Shaping a nanobody against a lipoic acid-binding regulatory protein

How does a binder grip a surface that mixes oily side chains with polar backbone? Hydrophobic groups reward close burial, while buried polar groups need hydrogen-bond partners to replace the water they lose. The lipoic acid-binding regulatory protein from Thermodesulfobacteriota poses this problem across a helix bearing R77, L78, F81 and S85, a short loop, and strands bearing W24 and L92 to I94.

The target sequence is: MTDSSADNSTGTPCRPEINYPCIWEYRVIGTDRQRLTEIIMSACEPAVPTIRDGNRSSQGRYCSVNATVEVSSEDMRLAIFARISNNPEIKLVI

The starting nanobody, of 114 residues, is: QVQLVESGGGLVQAGGSLRLSCAASGSGVSIGTMGWYRQAPGKQRELVAAIKVNGETLYADSVKGRFTLSRDNAKNTVYLQMNSLKPEDTAVYYCNVNIGINYWGQGTQVTVSS

This is the structural model for those sequences.
Amino acid sequence: MTDSSADNSTGTPCRPEINYPCIWEYRVIGTDRQRLTEIIMSACEPAVPTIRDGNRSSQGRYCSVNATVEVSSEDMRLAIFARISNNPEIKLVI
Amino acid sequence: QVQLVESGGGLVQAGGSLRLSCAASGSGVSIGTMGWYRQAPGKQRELVAAIKVNGETLYADSVKGRFTLSRDNAKNTVYLQMNSLKPEDTAVYYCNVNIGINYWGQGTQVTVSS
């Protein structure tokens, strides 16, 4: 009977714990949709993400790609983030 | 868990300057992308500036040349220097750190009077 844990907003835990494994989403911004996809696929190996194209910015300079992947641990989630975010072809992970 | 401590907002005359700061603490923040978003009344939250751990920055077109984002990796702290402020810069400014999940500060009001 802990399904009402959402009612604990009155000052109990401020940040719920992430329970692994879970499906995680990365939203990735860059200038070349195919390259974003390749970088994400490589960063997630051996896991295989589901990749969805996002919107283009006004003027068309930036595009986004959304990727979902099962992550088994915080270490995995952070490692994938770091591999994507530190690639110089990536403008931003949001 | 991640904590963000923002400071530096306030009221300023058009053409003036403010410096916002935000210190992040908690698991994973040292690899996170940090930055600032803003939200004016009746508008959606928009990116102002972001800086990666490697120092690479991204700015909204509306603030390029006027705002400078910098980062002290040893302190996990970012600073947004806002120069040549305009009334349209009036908004609540939110510090953000992204480590595969977005964490937000409580927001600091910036008001630019004409």

Numbering runs sequentially along each chain, without an antibody scheme. All structures and binding effects here are computed, and none is a laboratory measurement. Each step makes a mutation in the nanobody and compares it with the working design, the best so far.

We begin with G100E in CDR3, where the glycine backbone hydrogen-bonds to target W24. Does predicted binding drop?

Result: Yes, it drops, and the variant has no reliable pose. Glycine fits tight spaces and unusual backbone angles, so the loop may be unable to accommodate glutamate.

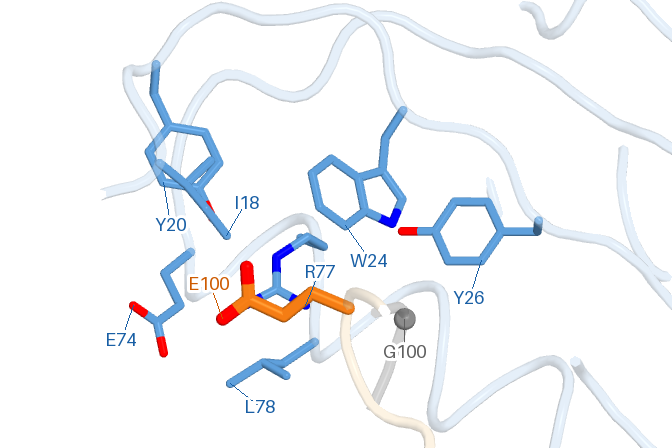
G100E is laid onto the earlier design's pose near target W24, E74 and R77, with the old side chain gray, the new one orange and target residues blue. Here and below, any dashes link polar atoms that lie close in one sampled model; the discussion ignores those that don't recur across predictions.

N54Q lengthens a CDR2 amide that only grazes target N86. Might this variant be expected to bind more poorly?

Result: No, predicted binding is similar. Q54 hydrogen-bonds to N86, and binder T57 gains a backbone hydrogen bond to target K91, but binder T33 loses its bond to target S85. The changes may simply cancel, and N54 stays.

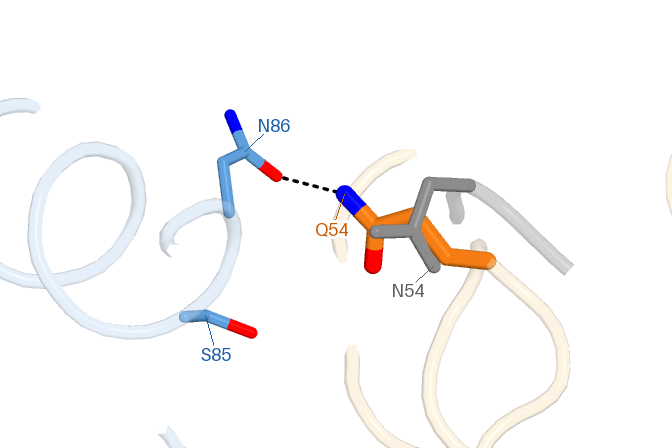
N54Q is shown beside target S85 and N86.

In CDR1, T33 hydrogen-bonds to target S85 and rests against L92. Would T33W tighten or loosen the grip?

Result: It is predicted to loosen it, leaving no dependable docking arrangement. Tryptophan offers plenty of hydrophobic surface, but its double ring is probably too bulky for this spot between helix and strand.

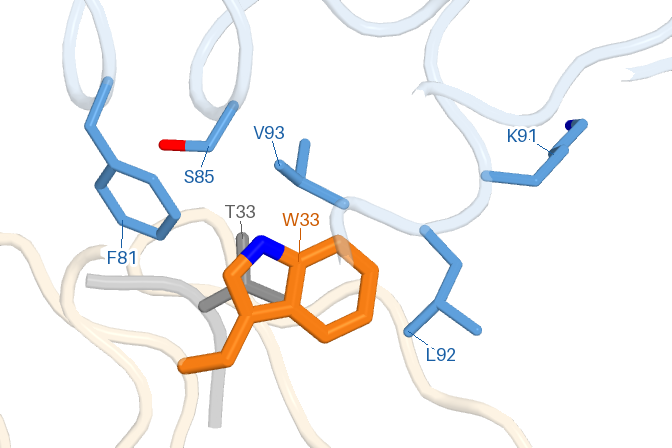
T33W is shown with target F81, S85 and L92.

T33I replaces the same threonine, which touches target S85 and L92, with a branched hydrocarbon. Should we prioritize it when choosing binders to make?

Result: Yes, predicted binding rises, and T33I enters the working design. I33 packs against target F81, S85, L92 and V93. The pose shifts: binder Y103 gains a hydrogen bond to target R15, while binder A50 leaves L92 and binder N98 leaves I94. Isoleucine keeps threonine's branch next to the backbone, and its oily surface likely suits these mostly nonpolar neighbors better than a hydroxyl does.

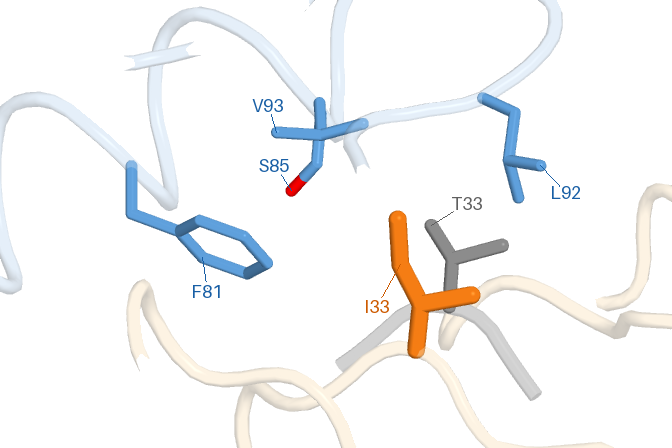
T33I is shown with target F81, S85, L92 and V93.

I33M puts a longer, unbranched chain where isoleucine meets target F81, S85, L92 and V93. How does it rate?

Result: Harmful, by prediction, with no convincing pose. Methionine is also hydrophobic, which suggests that this position needs a compact shape as well.

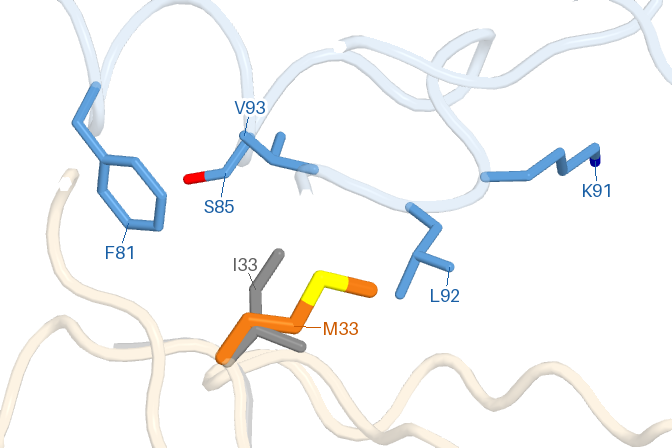
I33M is shown among target F81, S85, L92 and V93.

K52 in CDR2 hydrogen-bonds to the backbone of target S85, N87 and I90. If we swap in K52R, does the binder hold on any differently?

Result: Yes, it is predicted to lose hold, and its placement becomes uncertain. Lysine's small charged tip can nestle among backbone carbonyls where the helix ends. Arginine keeps the charge, but its broad, flat group may not fit them.

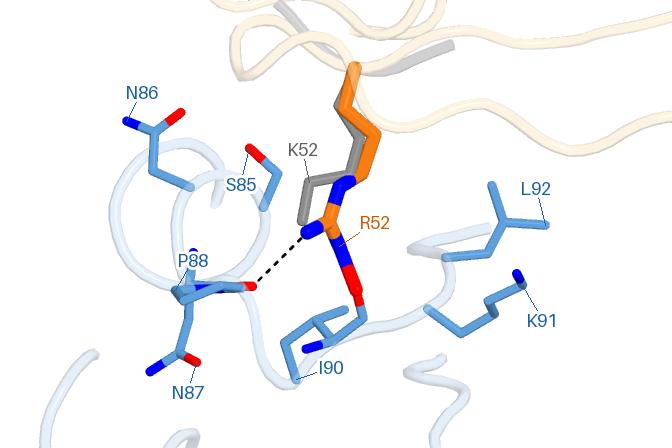
K52R is shown near target S85, N87 and I90.

N98 in CDR3 touches target F81 and hydrogen-bonds to the V93 backbone. With N98F, does computed binding drop?

Result: No, it climbs, and the working design becomes T33I/N98F. The ring gives up the hydrogen bond and packs against target F81, V93 and I94. As the pose shifts, binder I31 reaches target A82, while binder I33, K52 and L58 lose contact with target S85, N87 and Y62, respectively. Laying an aromatic face on this hydrophobic patch apparently outweighs those losses.

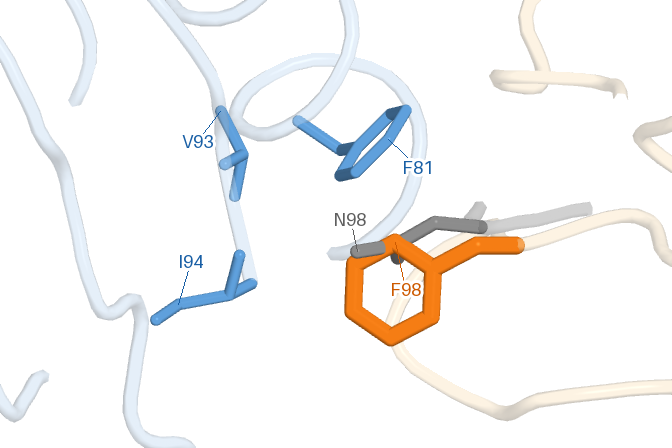
N98F is shown with target F81, V93 and I94.

F98I trades the ring that contacts target F81, V93 and I94 for a branched chain. Might poorer binding be expected?

Result: Yes, far poorer binding is predicted, although I98 touches the same residues. The pose moves, restoring binder contacts from K52 to target N87, L58 to Y62 and G100 to W24, but removing those from I31 to A82, I99 to L78 and Y103 to R15. The ring's size and flatness may help seat the whole interface.

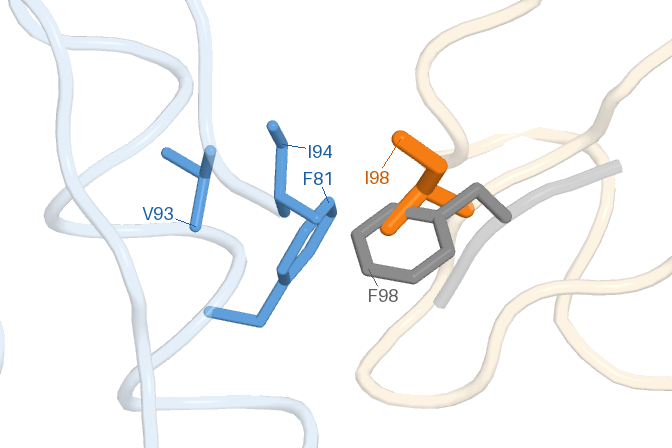
F98I is shown against target F81, V93 and I94.

V53A trims a CDR2 side chain that merely brushes target N86. Would it tighten or loosen the grip?

Result: The prediction is a tighter grip, giving the working design T33I/V53A/N98F. A53 still hardly meets N86, but binder N54 now hydrogen-bonds to the N86 backbone, and binder I31 packs against target F81. The benefit seems indirect, with a smaller residue perhaps letting its neighbors settle closer.

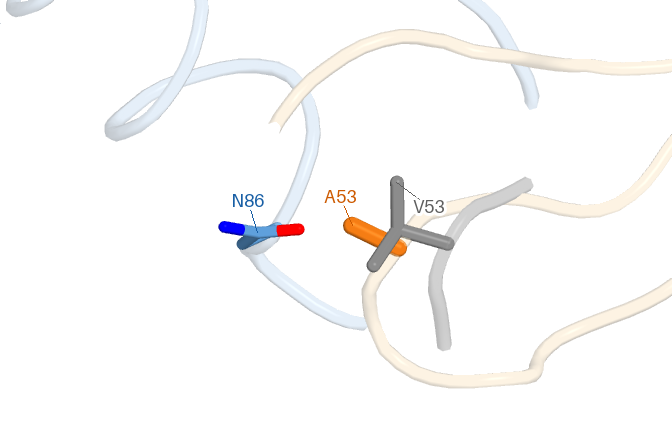
V53A is shown beside target N86.

L58 in CDR2 makes only glancing contact with target K91 and L92. Should we prioritize L58Y?

Result: No, predicted binding falls. The pose shifts, and the tyrosine only skims K91. The larger ring finds no new packing, though these slight contacts do not explain the decline.

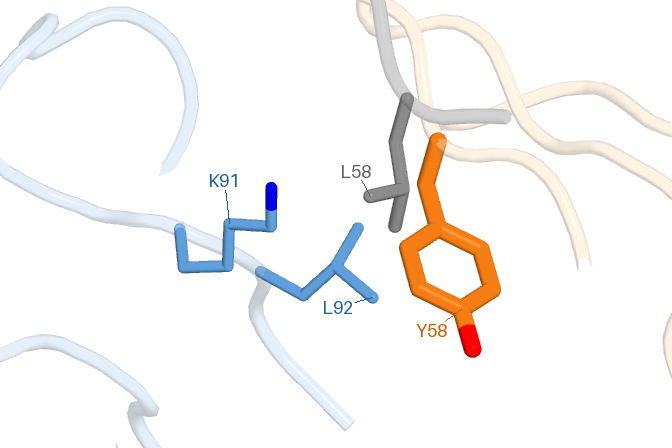
L58Y is shown near target K91 and L92.

F98N returns the original amide to the position where phenylalanine lies on target F81, V93 and I94. How does this reversal rate?

Result: It is predicted to be very harmful. N98 touches F81 and recovers its hydrogen bond to the V93 backbone, but packing on V93 and I94 disappears, as does binder Y103's packing on target R15. That bond seems a poor substitute for aromatic coverage.

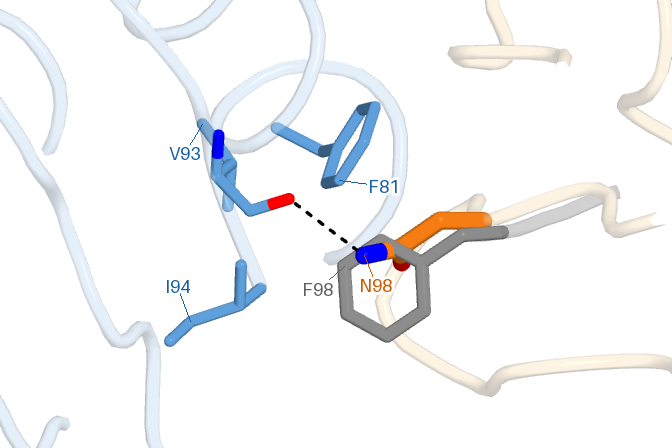
F98N is shown with target F81, V93 and I94.

F98L offers leucine to target F81, V93 and I94 in place of the ring. Does the binder hold on any differently?

Result: Yes, its computed hold is much weaker. L98 keeps only I94, and neighboring binder I99 comes off target L78. Leucine appears too small to bridge helix and strand as phenylalanine does.

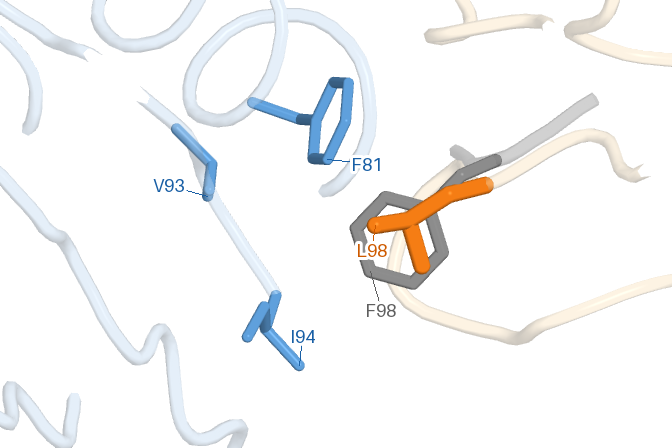
F98L is shown near target F81, V93 and I94.

I33 now packs against target F81 and L92, and I33L moves its branch one carbon outward. Does predicted binding drop?

Result: Yes, steeply. L33 keeps L92 but loses F81, and new contacts from binder K52 and L58 to target K91 do not compensate. Since the two side chains are isomers, shape is the likely cause, consistent with the tryptophan and methionine results.

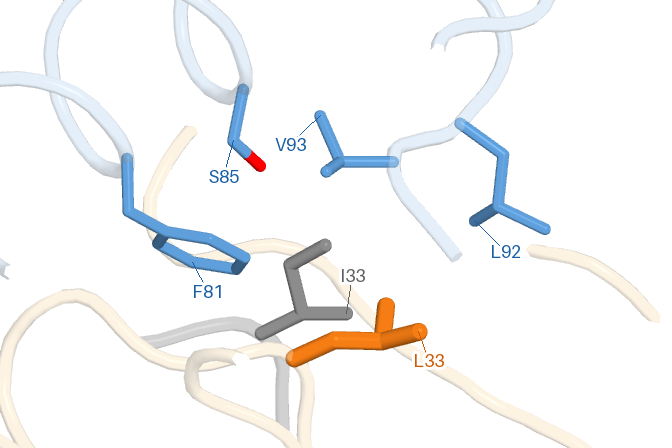
I33L is shown with target F81 and L92.

I101 in CDR3 leans on target W24. Might I101K be expected to bind more poorly?

Result: Yes, the predicted loss is large. K101 leaves W24 and just grazes target R15 and P16, while binder I31 loses target F81. The mutation probably sacrifices useful hydrophobic contact, and a positive charge near R15 may add to the cost.

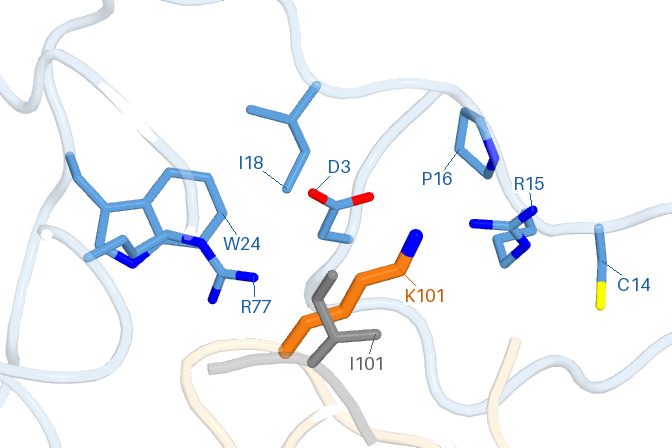
K101 of the I101K variant is shown near target R15, P16 and W24.

F98E puts a carboxylate where the ring covers target F81, V93 and I94. Would it tighten or loosen the grip?

Result: It loosens the modelled grip greatly. E98 touches the same residues, and binder G100 regains its bond to target W24, but binder I31 loses target F81 and binder N54 loses its bond to the N86 backbone. Stripping water from a charge beside nonpolar side chains is likely expensive.

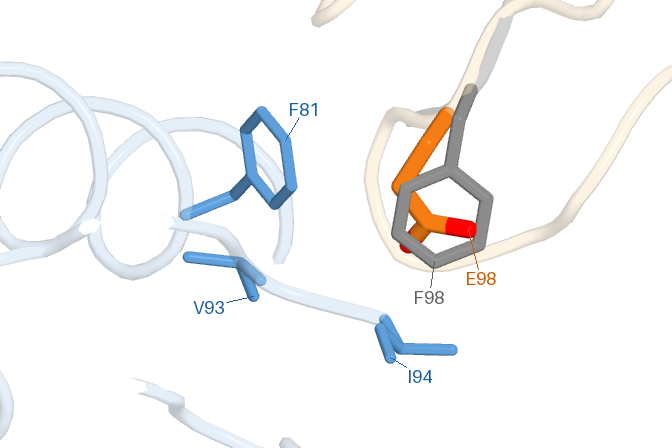
F98E is shown against target F81, V93 and I94.

G100 now sits in faint contact with target W24, R77 and F81. Should we prioritize G100S, which adds a small polar side chain?

Result: No, predicted binding falls sharply. S100 packs on W24 and hydrogen-bonds to R77, so its contacts do not account for the loss. Together with G100E, this suggests the loop depends on glycine's backbone freedom or tiny size.

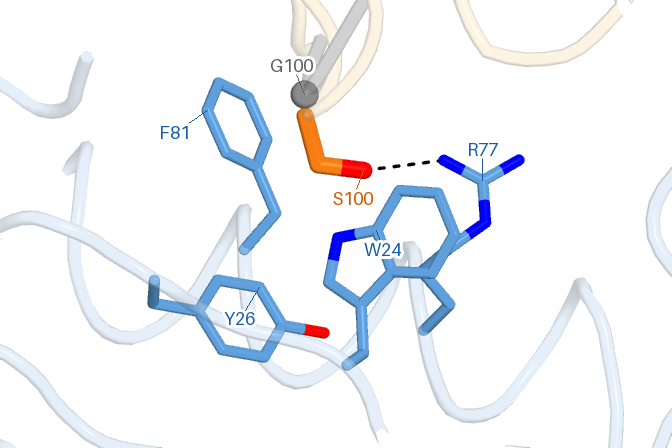
G100S is shown with target W24, R77 and F81.

Y103 in CDR3 both packs against target R15 and hydrogen-bonds to it. How does Y103F, which removes the hydroxyl, rate?

Result: Neutral, most likely, as predicted binding is about the same. F103 loses the hydrogen bond but keeps the packing, suggesting that the hydroxyl adds little. The working design retains tyrosine.

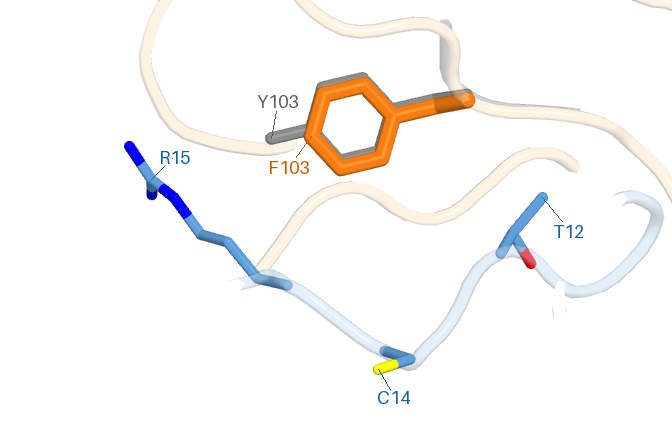
Y103F is shown beside target R15.

N54 now packs against target N86 and hydrogen-bonds to its backbone. If we swap in N54Q in this setting, does the binder hold on any differently?

Result: Yes, it is predicted to lose hold. Q54 still touches N86, but the bond is gone. The same mutation was neutral earlier, probably because asparagine then had no such bond to lose.

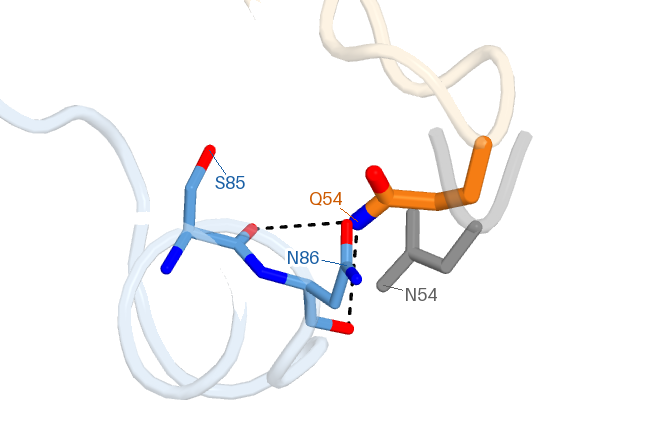
N54Q is shown with target S85 and N86.

The best design is T33I/V53A/N98F. It is predicted to bind far better than the starting nanobody, with a confidently modelled interface.

Its sequence is: QVQLVESGGGLVQAGGSLRLSCAASGSGVSIGIMGWYRQAPGKQRELVAAIKANGETLYADSVKGRFTLSRDNAKNTVYLQMNSLKPEDTAVYYCNVFIGINYWGQGTQVTVSS

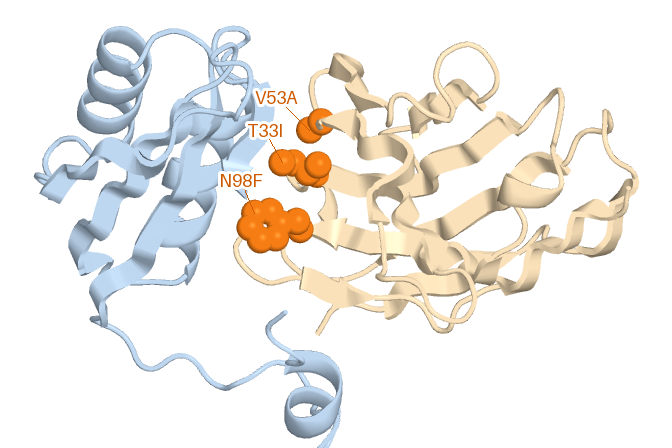
The whole final complex is shown with the target pale blue, the binder pale orange and the side chains that differ from the start as orange spheres.

So what does this target want? The predictions favor a closely fitted hydrophobic center around target F81: an aromatic phenylalanine at binder position 98 reaching V93 and I94, and a compact isoleucine at 33 reaching L92. Binder I31 and I99 cover target L78, with the I99 backbone also bonding to R77, though neither position was varied. Nonpolar I101 against target W24 extends the packing, and either tyrosine or phenylalanine at 103 suits target R15.

Along the polar rim, the predictions favor lysine at binder position 52 for the backbone of target S85 and I90, asparagine at 54 for the backbone of N86, and a small alanine between them. They argue against charge at 98 or 101, aliphatic or amide replacements for the ring at 98, bulkier or differently branched residues at 33, arginine at 52 and tyrosine at 58. They also favor keeping glycine at 100, even over a residue that makes more contacts.